The target was Mini-ribonuclease 3 from Lachnospiraceae.

Target sequence: MEKSIGLDSVSDLNLADQITKEFFDMMTGKDTAAWKEKMPPSQMSPLTLAFMGDCIFDLVVRTIVVESGNAPVNKLHNRAAHYVKAPSQMVMLNLIKDEFTEEEMAVYKRGRNAKSYTSAKNASIIEYRVATGFEALIGYLYLNRQFGRALYLLHLGIERFDQIEK

Starting minibinder sequence: NKEIRKLRRKYKRQYYRKKASKEYLVETLDELPDKEERIAWIKELKAEMKILKKIIKELEKLLNQ

Backbone model:
């Protein structure tokens, strides 16, 4: 029987989840005594979740920017900054939030509504709050071993963001 | 036409950025946002109204040519 191995997006995302699960096992050790009790991501502070989501967002964007072509590092930095800055994250969030599950929407809103110390004079508080919510969602999905879902949403956001700039 | 494409991209960025901000405003009215957030909204809306009033005046001048 002929099997089509052209990997579809669903297969790629399930593989990402499995690899991520093994990655976490390696970091925590397979010794169950090392991390026996973990706070579930649903109980973590949304600011802690956004702390992780900031890193994951940046990792994905930098990967895309580097893989798009060779360039001096200052140009790579500027290209990455275009996607990761708060106004861009707010636009991306708005373009993809119709794809959120109820659980994902709740995590986003927790992060969006989290209190932060920012001067209104330094930046748009709206942009900071929406971006924090987006990063909280991404961090939640990563820590909850749903990295495939996080990658799907980030890819969709970047793709739609690029399309509206055409 | 490289420069026109750059201007179009800038316009689209501003348009979608403002659209996303307005969606946030609508979504949070029912959630009783904190005082600092309401102050930020008022500032943003007032700044936008100032620009729109200027544009409207210019368009009205063109109609009366």
């Amino acid at each position: 029987m002929e099997k089509s191995i052209g990997l579809d997006s669903v297969s790629d995302l399930n593989l990402a989840d499995q690899i991520t699960k093994e990655f976490f096992d390696m970091m925590t050790g397979k010794d169950t005594a090392a991390w026996k009790e973990k706070m579930p991501p649903s109980q973590m502070s949304p600011l802690t979740l956004a702390f992780m989501g900031d890193c994951i967002f940046d990792l994905v964007v930098r990967t895309i920017v580097v893989e798009s072509g060779n360039a001096p590092v200052n140009k790579l930095h500027n290209r990455a900054a275009h996607y990761v800055k708060a106004p861009s994250q707010m636009v991306m969030l708005n373009l993809i939030k119709d794809e959120f599950t109820e659980e994902e929407m709740a995590v986003y809103k927790r992060g969006r509504n989290a209190k932060s110390y920012t001067s209104a004079k330094n930046a748009s508080i709206i942009e900071y709050r929406v971006a924090t919510g987006f990063e909280a969602l991404i961090g939640y999905l990563y820590l909850n071993r749903q990295f495939g879902r996080a990658l799907y949403l980030l890819h969709l956001g970047i793709e739609r963001f690029d399309q509206i700039e055409k | 036409n490289k420069e026109i494409r750059k201007l179009r991209r800038k316009y689209k960025r501003q348009y979608y950025r403002k659209k996303a901000s307005k969606e946030y405003l609508v979504e949070t009215l029912d959630e009783l946002p904190d005082k600092e957030e309401r102050i930020a909204w008022i500032k943003e809306l007032k700044a936008e109204m100032k620009i729109l009033k200027k544009i409207i005046k210019e368009l009205e001048k063109l109609l009366n040519q």

All structures and outcomes described here were computed, and none was confirmed by experiment.

## Candidate 1: A20V

A20V enlarged an alanine in the binder's first helix. The starting design had no reliably modelled position on the target, so Ala20 had no assignable partners. The candidate ranked lower and was dropped. Its placement was just as uncertain, leaving no contacts to explain the result.

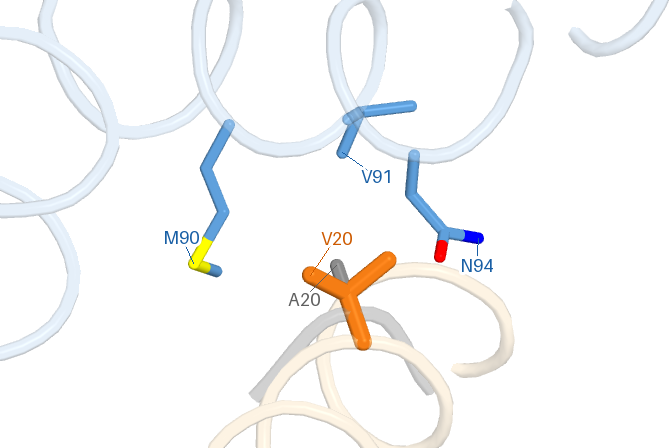
A20V near target Met90, Val91 and Asn94, with the old side chain gray, the new one orange and target residues blue. Here and below, any dashes link polar atoms that lie close in one sampled model; the discussion ignores those that don't recur across predictions.

## Candidate 2: R9K

R9K exchanged one positive side chain for another in the first helix, again at a position without known partners. The rank was essentially unchanged, and the starting design remained the current lead. This conservative swap left the docking unresolved.

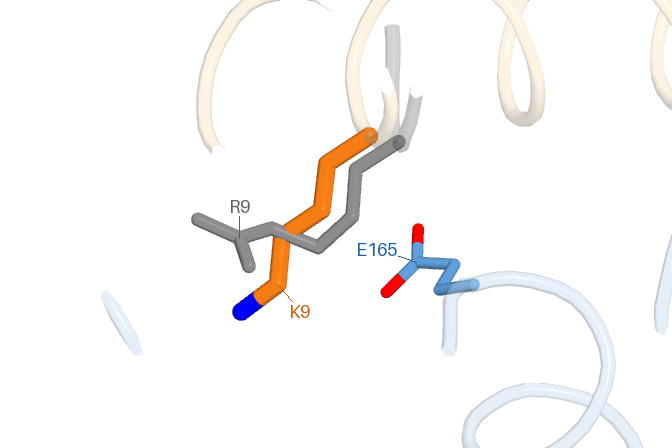
R9K near target Glu165.

## Candidate 3: Y24I

Y24I replaced a tyrosine in the first helix, its contacts also undefined, with a smaller, branched hydrocarbon. Predicted affinity increased, and the candidate became the current lead. The binder now settled into a definite position, with Ile24 against target Met90, Asn94, Ile126 and Val130. This largely nonpolar patch probably accommodated isoleucine better than a bulky ring bearing a hydroxyl.

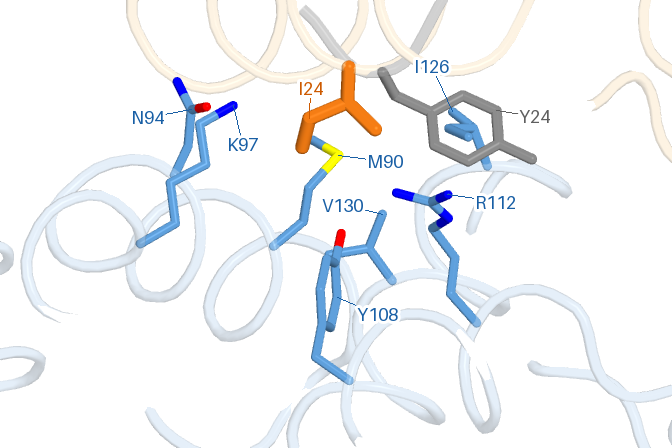
Y24I among target Met90, Asn94, Lys97, Tyr108, Arg112, Ile126 and Val130.

## Candidate 4: T28A

One helical turn further along, T28A trimmed a threonine that rested against target Arg112. The candidate ranked higher and took over as the current lead. Ala28 only grazed Arg112, which now formed a salt bridge with binder Glu27. Binder Trp41 also reached target Arg129, although some packing on target His82 and Met90 was lost and binder Glu48 approached the like-charged target Glu127. The smaller side chain may have made room for the new ion pair, and alanine also generally favors a helix.

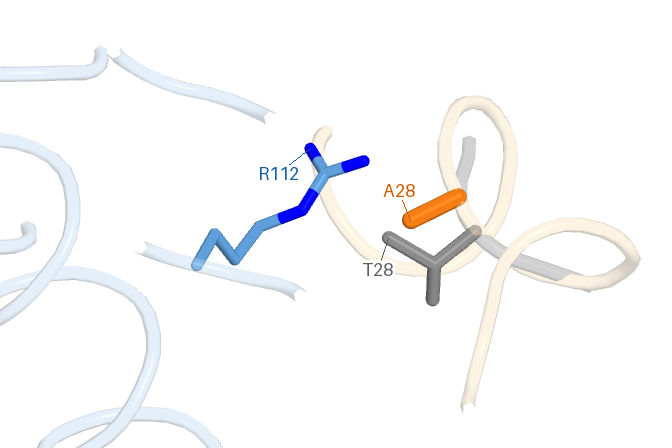
T28A beside target Arg112.

## Candidate 5: I24M and P33L

I24M altered the isoleucine then touching target Asn94 and Val130, while P33L replaced a binder loop proline with no stable partner. Predicted affinity decreased sharply, and the pair was discarded. The binder could no longer be placed reliably. Flexible methionine may have fitted the patch poorly, or losing proline may have loosened the loop between the helices; the two effects could not be separated.

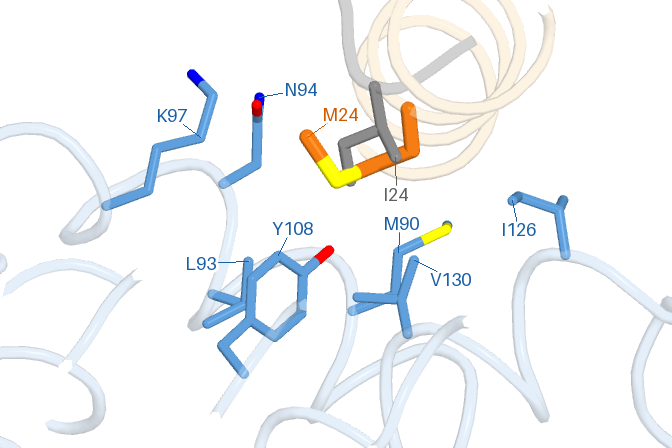
I24M among target Met90, Leu93, Asn94, Lys97, Tyr108, Ile126 and Val130.

## Candidate 6: S21N and E44P

S21N enlarged a serine that brushed target Met90 and Ile126. In the second helix, E44P removed a glutamate hydrogen-bonded to target Ser124 and the backbone of Ile125. The rank held steady, and neither mutation was kept. Asn21 packed more fully against Met90 and Ile126, whereas Pro44 touched Ser124 without hydrogen bonding, and the bridge from binder Glu27 to target Arg112 disappeared. Gains and losses may have cancelled.

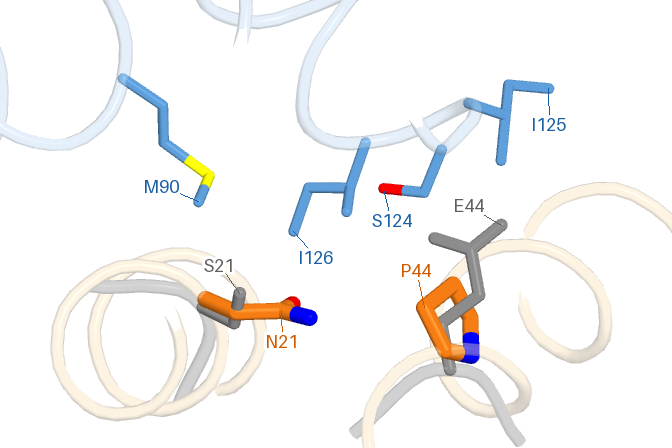
E44P and S21N with target Met90, Ser124, Ile125 and Ile126.

## Candidate 7: Y16F and S21Q

Y16F removed the hydroxyl from a ring lying against target Ile164, and S21Q lengthened the serine that skimmed target Met90 and Ile126. The candidate ranked much higher, and both mutations entered the current lead.

Phe16 stayed on Ile164. Gln21 lay against target Met90, Ala123, Ile126 and Glu127 and hydrogen-bonded to Glu127. Binder Ile24 regained Met90 and, along with Leu25, met Ile126, while binder Glu37 left target Ile125 and Arg129. Glutamine plausibly offered both reach and a polar tip, and phenylalanine suited a nonpolar partner, but their separate shares were unknown.

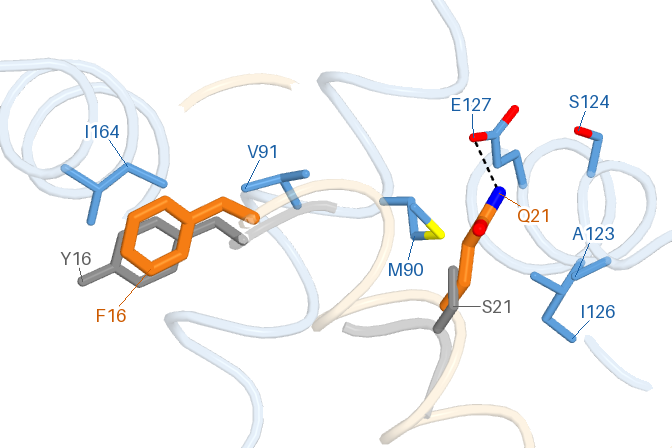
S21Q and Y16F with target Met90, Val91, Ala123, Ser124, Ile126, Glu127 and Ile164.

## Candidate 8: E23D and V26K

E23D shortened a glutamate hydrogen-bonded to target Asn94, and V26K put a positive charge on a first-helix position with no lasting target contact. Predicted affinity fell steeply, so the current lead stood. Asp23 kept the hydrogen bond and Lys26 found no partner. However, binder Gln21 lost its bond to target Glu127, and binder Ile24 slipped off target Met90 and Ile126, suggesting an indirect disturbance of the central contacts.

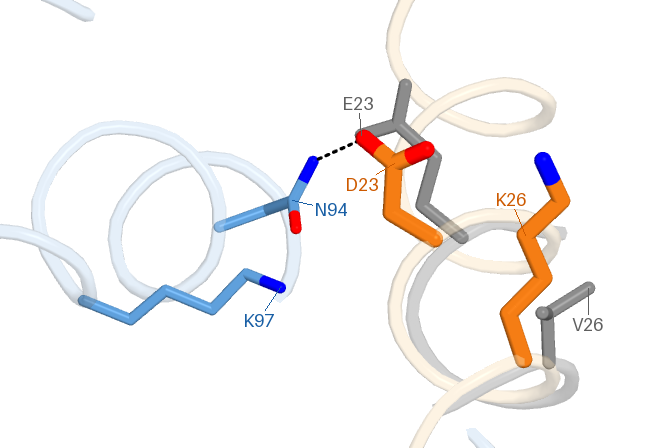
E23D and V26K with target Asn94 and Lys97.

## Candidate 9: E48K

E48K reversed a charge in the second helix, where Glu48 had no consistent partner in the current lead. The candidate ranked far lower and was set aside. Lys48 made no steady contact either, but binder Ile24 lost target Ile126, and binder Glu31 and Leu32 lost target Asn113. Extra positive charge may have been unwelcome on a lysine-rich binder facing several basic target residues, though no direct repulsion was evident.

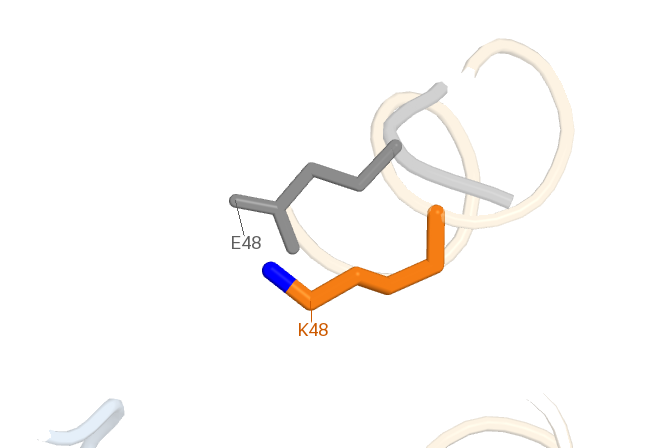
E48K, with the old binder superimposed on the new pose.

## Candidate 10: E23D

E23D was next made alone, shortening the glutamate bonded to target Asn94. Predicted affinity scarcely moved, and the current lead was retained. Asp23 preserved the hydrogen bond, so either acid appeared adequate. This pointed to V26K, alone or in combination, as the source of the loss in candidate 8.

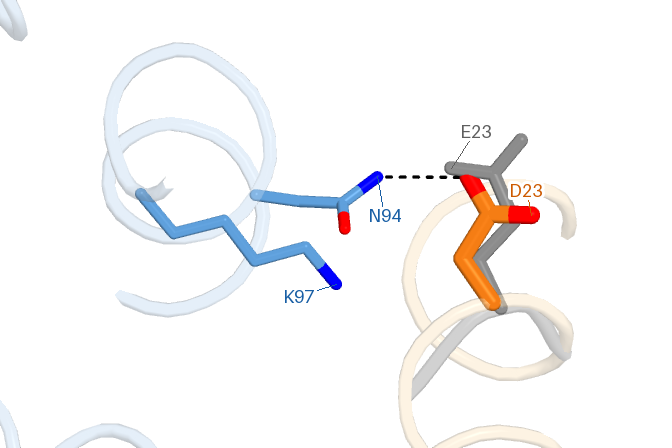
E23D with target Asn94 and Lys97.

## Candidate 11: Q14K and K57N

Q14K added a positive charge to the first helix and K57N removed one from the second; neither original residue regularly touched the target. The pair ranked much lower and was not adopted. The new residues also stayed clear of the target, yet hydrogen bonds from binder Gln21 to target Glu127 and from binder Glu31 to target Asn113 vanished. Nothing at the mutated sites accounted for this.

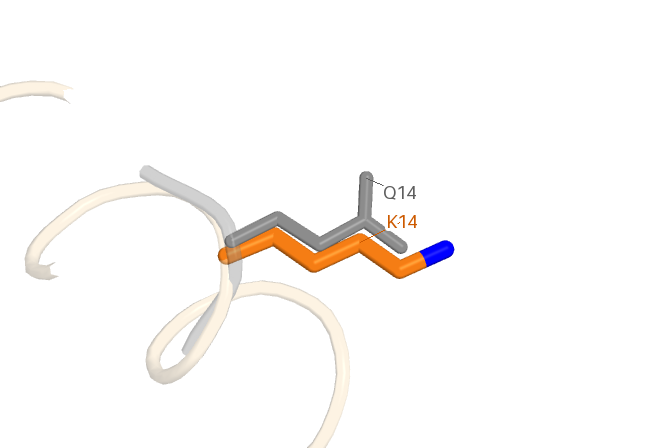
Q14K, with no target residue close enough to draw.

## Candidate 12: Q14K

Q14K alone replaced the same noncontacting glutamine. Predicted affinity again decreased greatly, leaving the current lead in place. Lys14 had no partner, but binder Trp41 lost its packing on target Lys121, Asn122 and Ala123. This mutation thus sufficed for a large loss without K57N. Crowding another positive charge among binder Arg13, Arg17 and Lys18 was one possible cause.

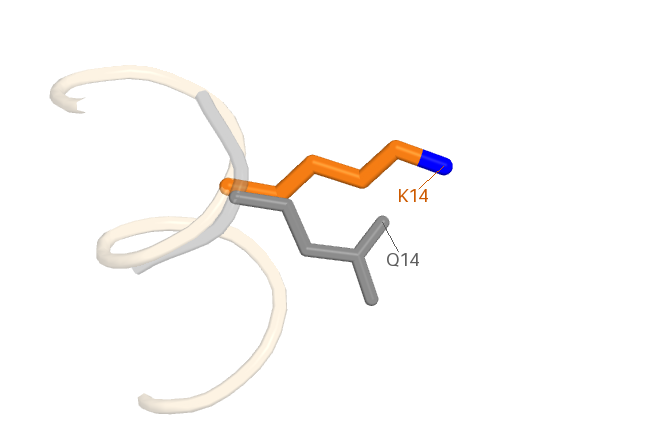
Q14K on its own, with no target residue in range.

## Candidate 13: Q21M

Q21M exchanged the glutamine that touched target Met90, Ala123 and Ile126 and hydrogen-bonded to Glu127 for a nonpolar residue of similar length. The candidate ranked far below the current lead and was dropped. Met21 still touched Met90, Ile126 and Glu127 but lacked the hydrogen bond, and binder Ile24 and Leu25 lost Ile126. Length alone was apparently insufficient: the amide probably helped hold the helix in register.

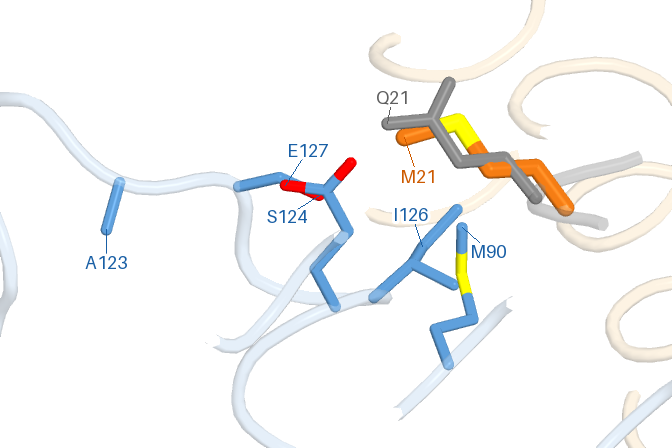
Q21M among target Met90, Ala123, Ser124, Ile126 and Glu127.

## Candidate 14: L52A and E58A

L52A and E58A truncated two second-helix residues, neither in sustained contact with the target. A large decrease in predicted affinity followed, and both were discarded. The alanines remained off the interface, while binder Gln21 lost its bond to target Glu127 and binder Leu25 left target Ile126. Leu52 may have braced the two helices, or losing the charge of Glu58 may have mattered; neither was tested alone.

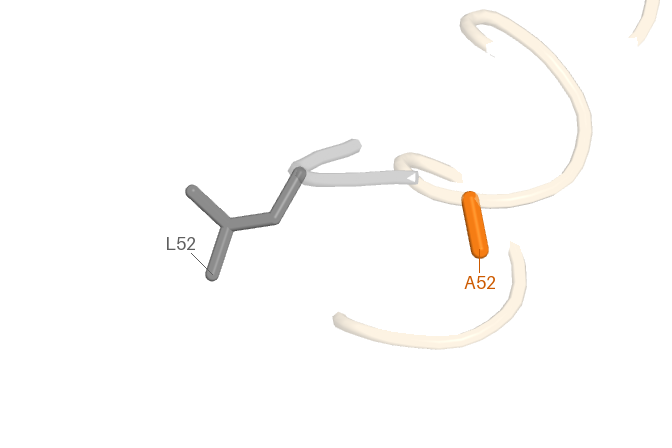
L52A, with the old binder superimposed on the new pose.

## Candidate 15: R17Q and I24V

R17Q neutralized an arginine that lay on target Pro87 and formed a salt bridge with Glu127. I24V shortened the isoleucine touching target Met90, Asn94, Ile126 and Val130. The candidate ranked much lower and was not carried forward. Gln17 touched Pro87 and Val91 but could not form the salt bridge, and Val24 reached only Ile126 and Val130. Either the missing ion pair or the thinner packing could have been responsible.

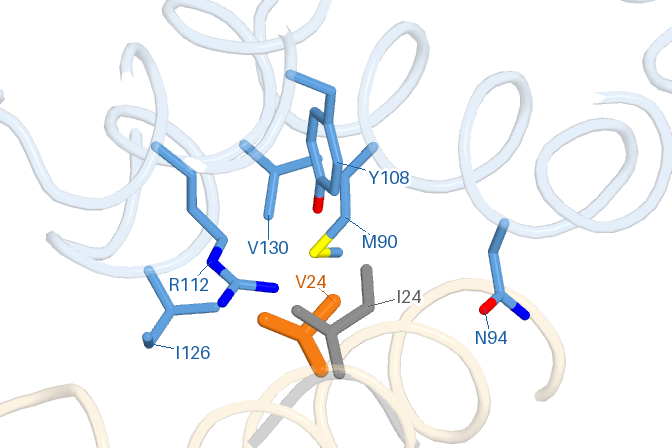
I24V among target Met90, Asn94, Tyr108, Arg112, Ile126 and Val130.

## Candidate 16: K61R

K61R changed a lysine near the end of the second helix, away from the target. The rank stayed level, and the current lead was unchanged. Arg61 likewise found no partner, as expected for a remote swap that conserved charge.

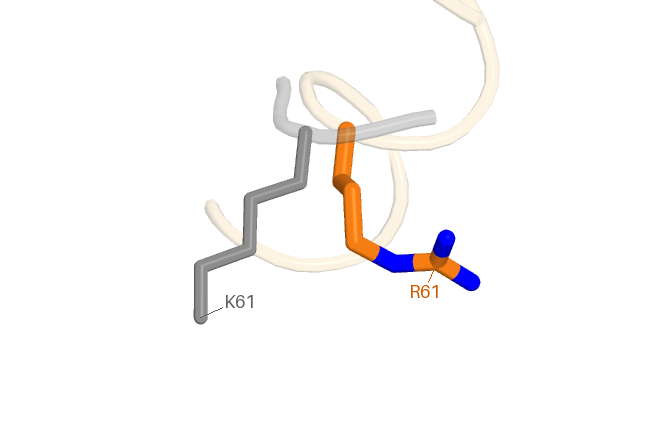
K61R, with no target residue nearby.

## Candidate 17: R5K and I51V

R5K and I51V made conservative changes, one in each helix, at positions without steady target contacts. Predicted affinity was about the same, and neither was kept. Both new residues stayed off the interface, and binder Trp41 lost contact with target Ile125. Preserving charge and nonpolar character probably limited the disturbance.

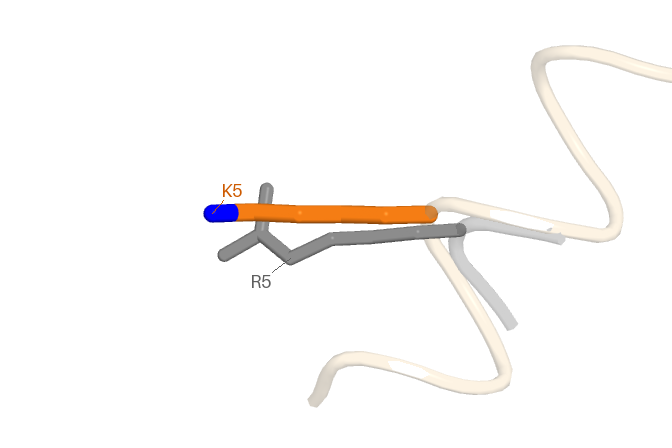
R5K, with no target residue within drawing distance.

## Candidate 18: L45V

L45V shortened a second-helix leucine resting on target Ala123. The candidate ranked alongside the current lead without replacing it. Val45 made only slight contact with Ala123, while binder Trp41 picked up target Ala120. The leucine contact seemed peripheral or easily compensated.

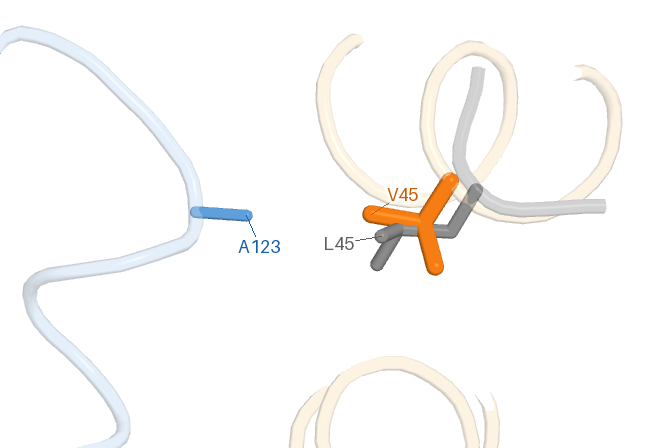
L45V beside target Ala123.

## Candidate 19: A20S

A20S added a hydroxyl to the alanine nestled against target Met90, Val91 and Asn94. Predicted affinity decreased markedly, and the mutation was rejected. Ser20 lost Met90 and the binder shifted, breaking the links from its Gln21, Glu27 and Glu31 to target Glu127, Arg112 and Asn113, respectively. A polar group was probably costly in this snug, mostly nonpolar spot. Valine's earlier loss, though in an uncertainly docked design, also fitted a site with little spare room.

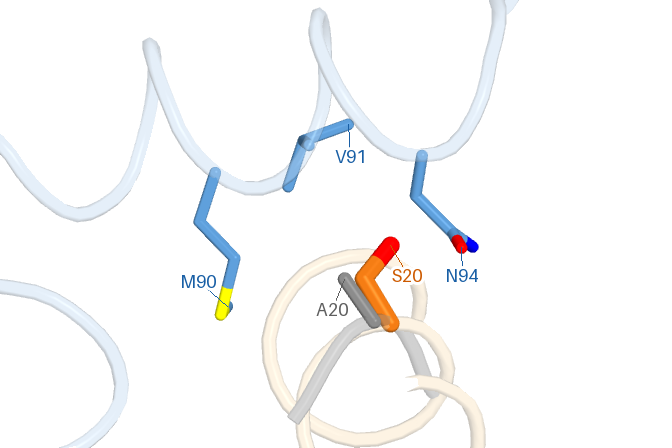
A20S against target Met90, Val91 and Asn94.

## The final design and the target's preferences

Candidate 7 was the best design overall. It carried Y16F, S21Q, Y24I and T28A, ranked far above the start and had a confidently predicted interface.

Final sequence: NKEIRKLRRKYKRQYFRKKAQKEILVEALDELPDKEERIAWIKELKAEMKILKKIIKELEKLLNQ

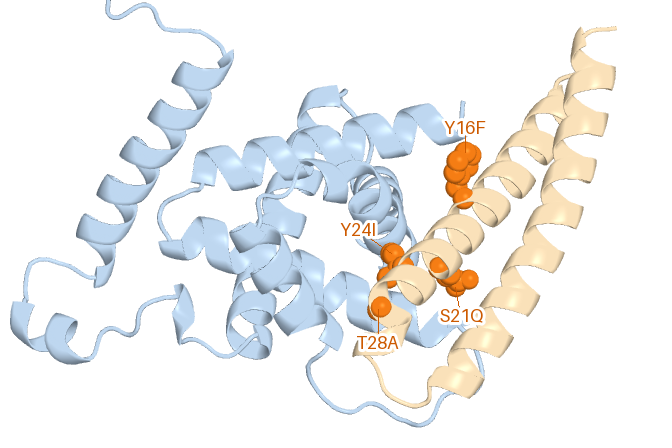
The final complex, with the target pale blue, the binder pale orange and side chains that differ from the start as orange spheres.

The predictions favored an interface carried mainly by the binder's first helix. At its center were a small, nonpolar Ala20 against target Met90 and Val91, a branched Ile24 on the Met90, Ile126 and Val130 patch, and Gln21, long enough to pack while offering an amide to target Glu127. Binder Phe16 and Leu25 extended the nonpolar contact to target Ile164 and Ile126, and Trp41 from the second helix covered the target surface around Lys121 to Ile125.

Complementary polar groups ringed this center, though most were not tested singly. Binder Arg13 and Arg17 paired with target Glu165 and Glu127, while binder Glu27 and Glu31 met target Arg112, with Glu31 also reaching Lys109 and Asn113. Alanine was preferred to threonine at binder position 28, position 23 accepted either acid, and position 45 tolerated valine.

The predictions argued against enlarging Ala20 or making it polar, removing the amide of Gln21, and restoring tyrosine at position 24. They also disfavored new lysines at binder positions 14, 48 and probably 26, even though these did not touch the target. Away from the interface, only changes that conserved charge and side-chain character were tolerated.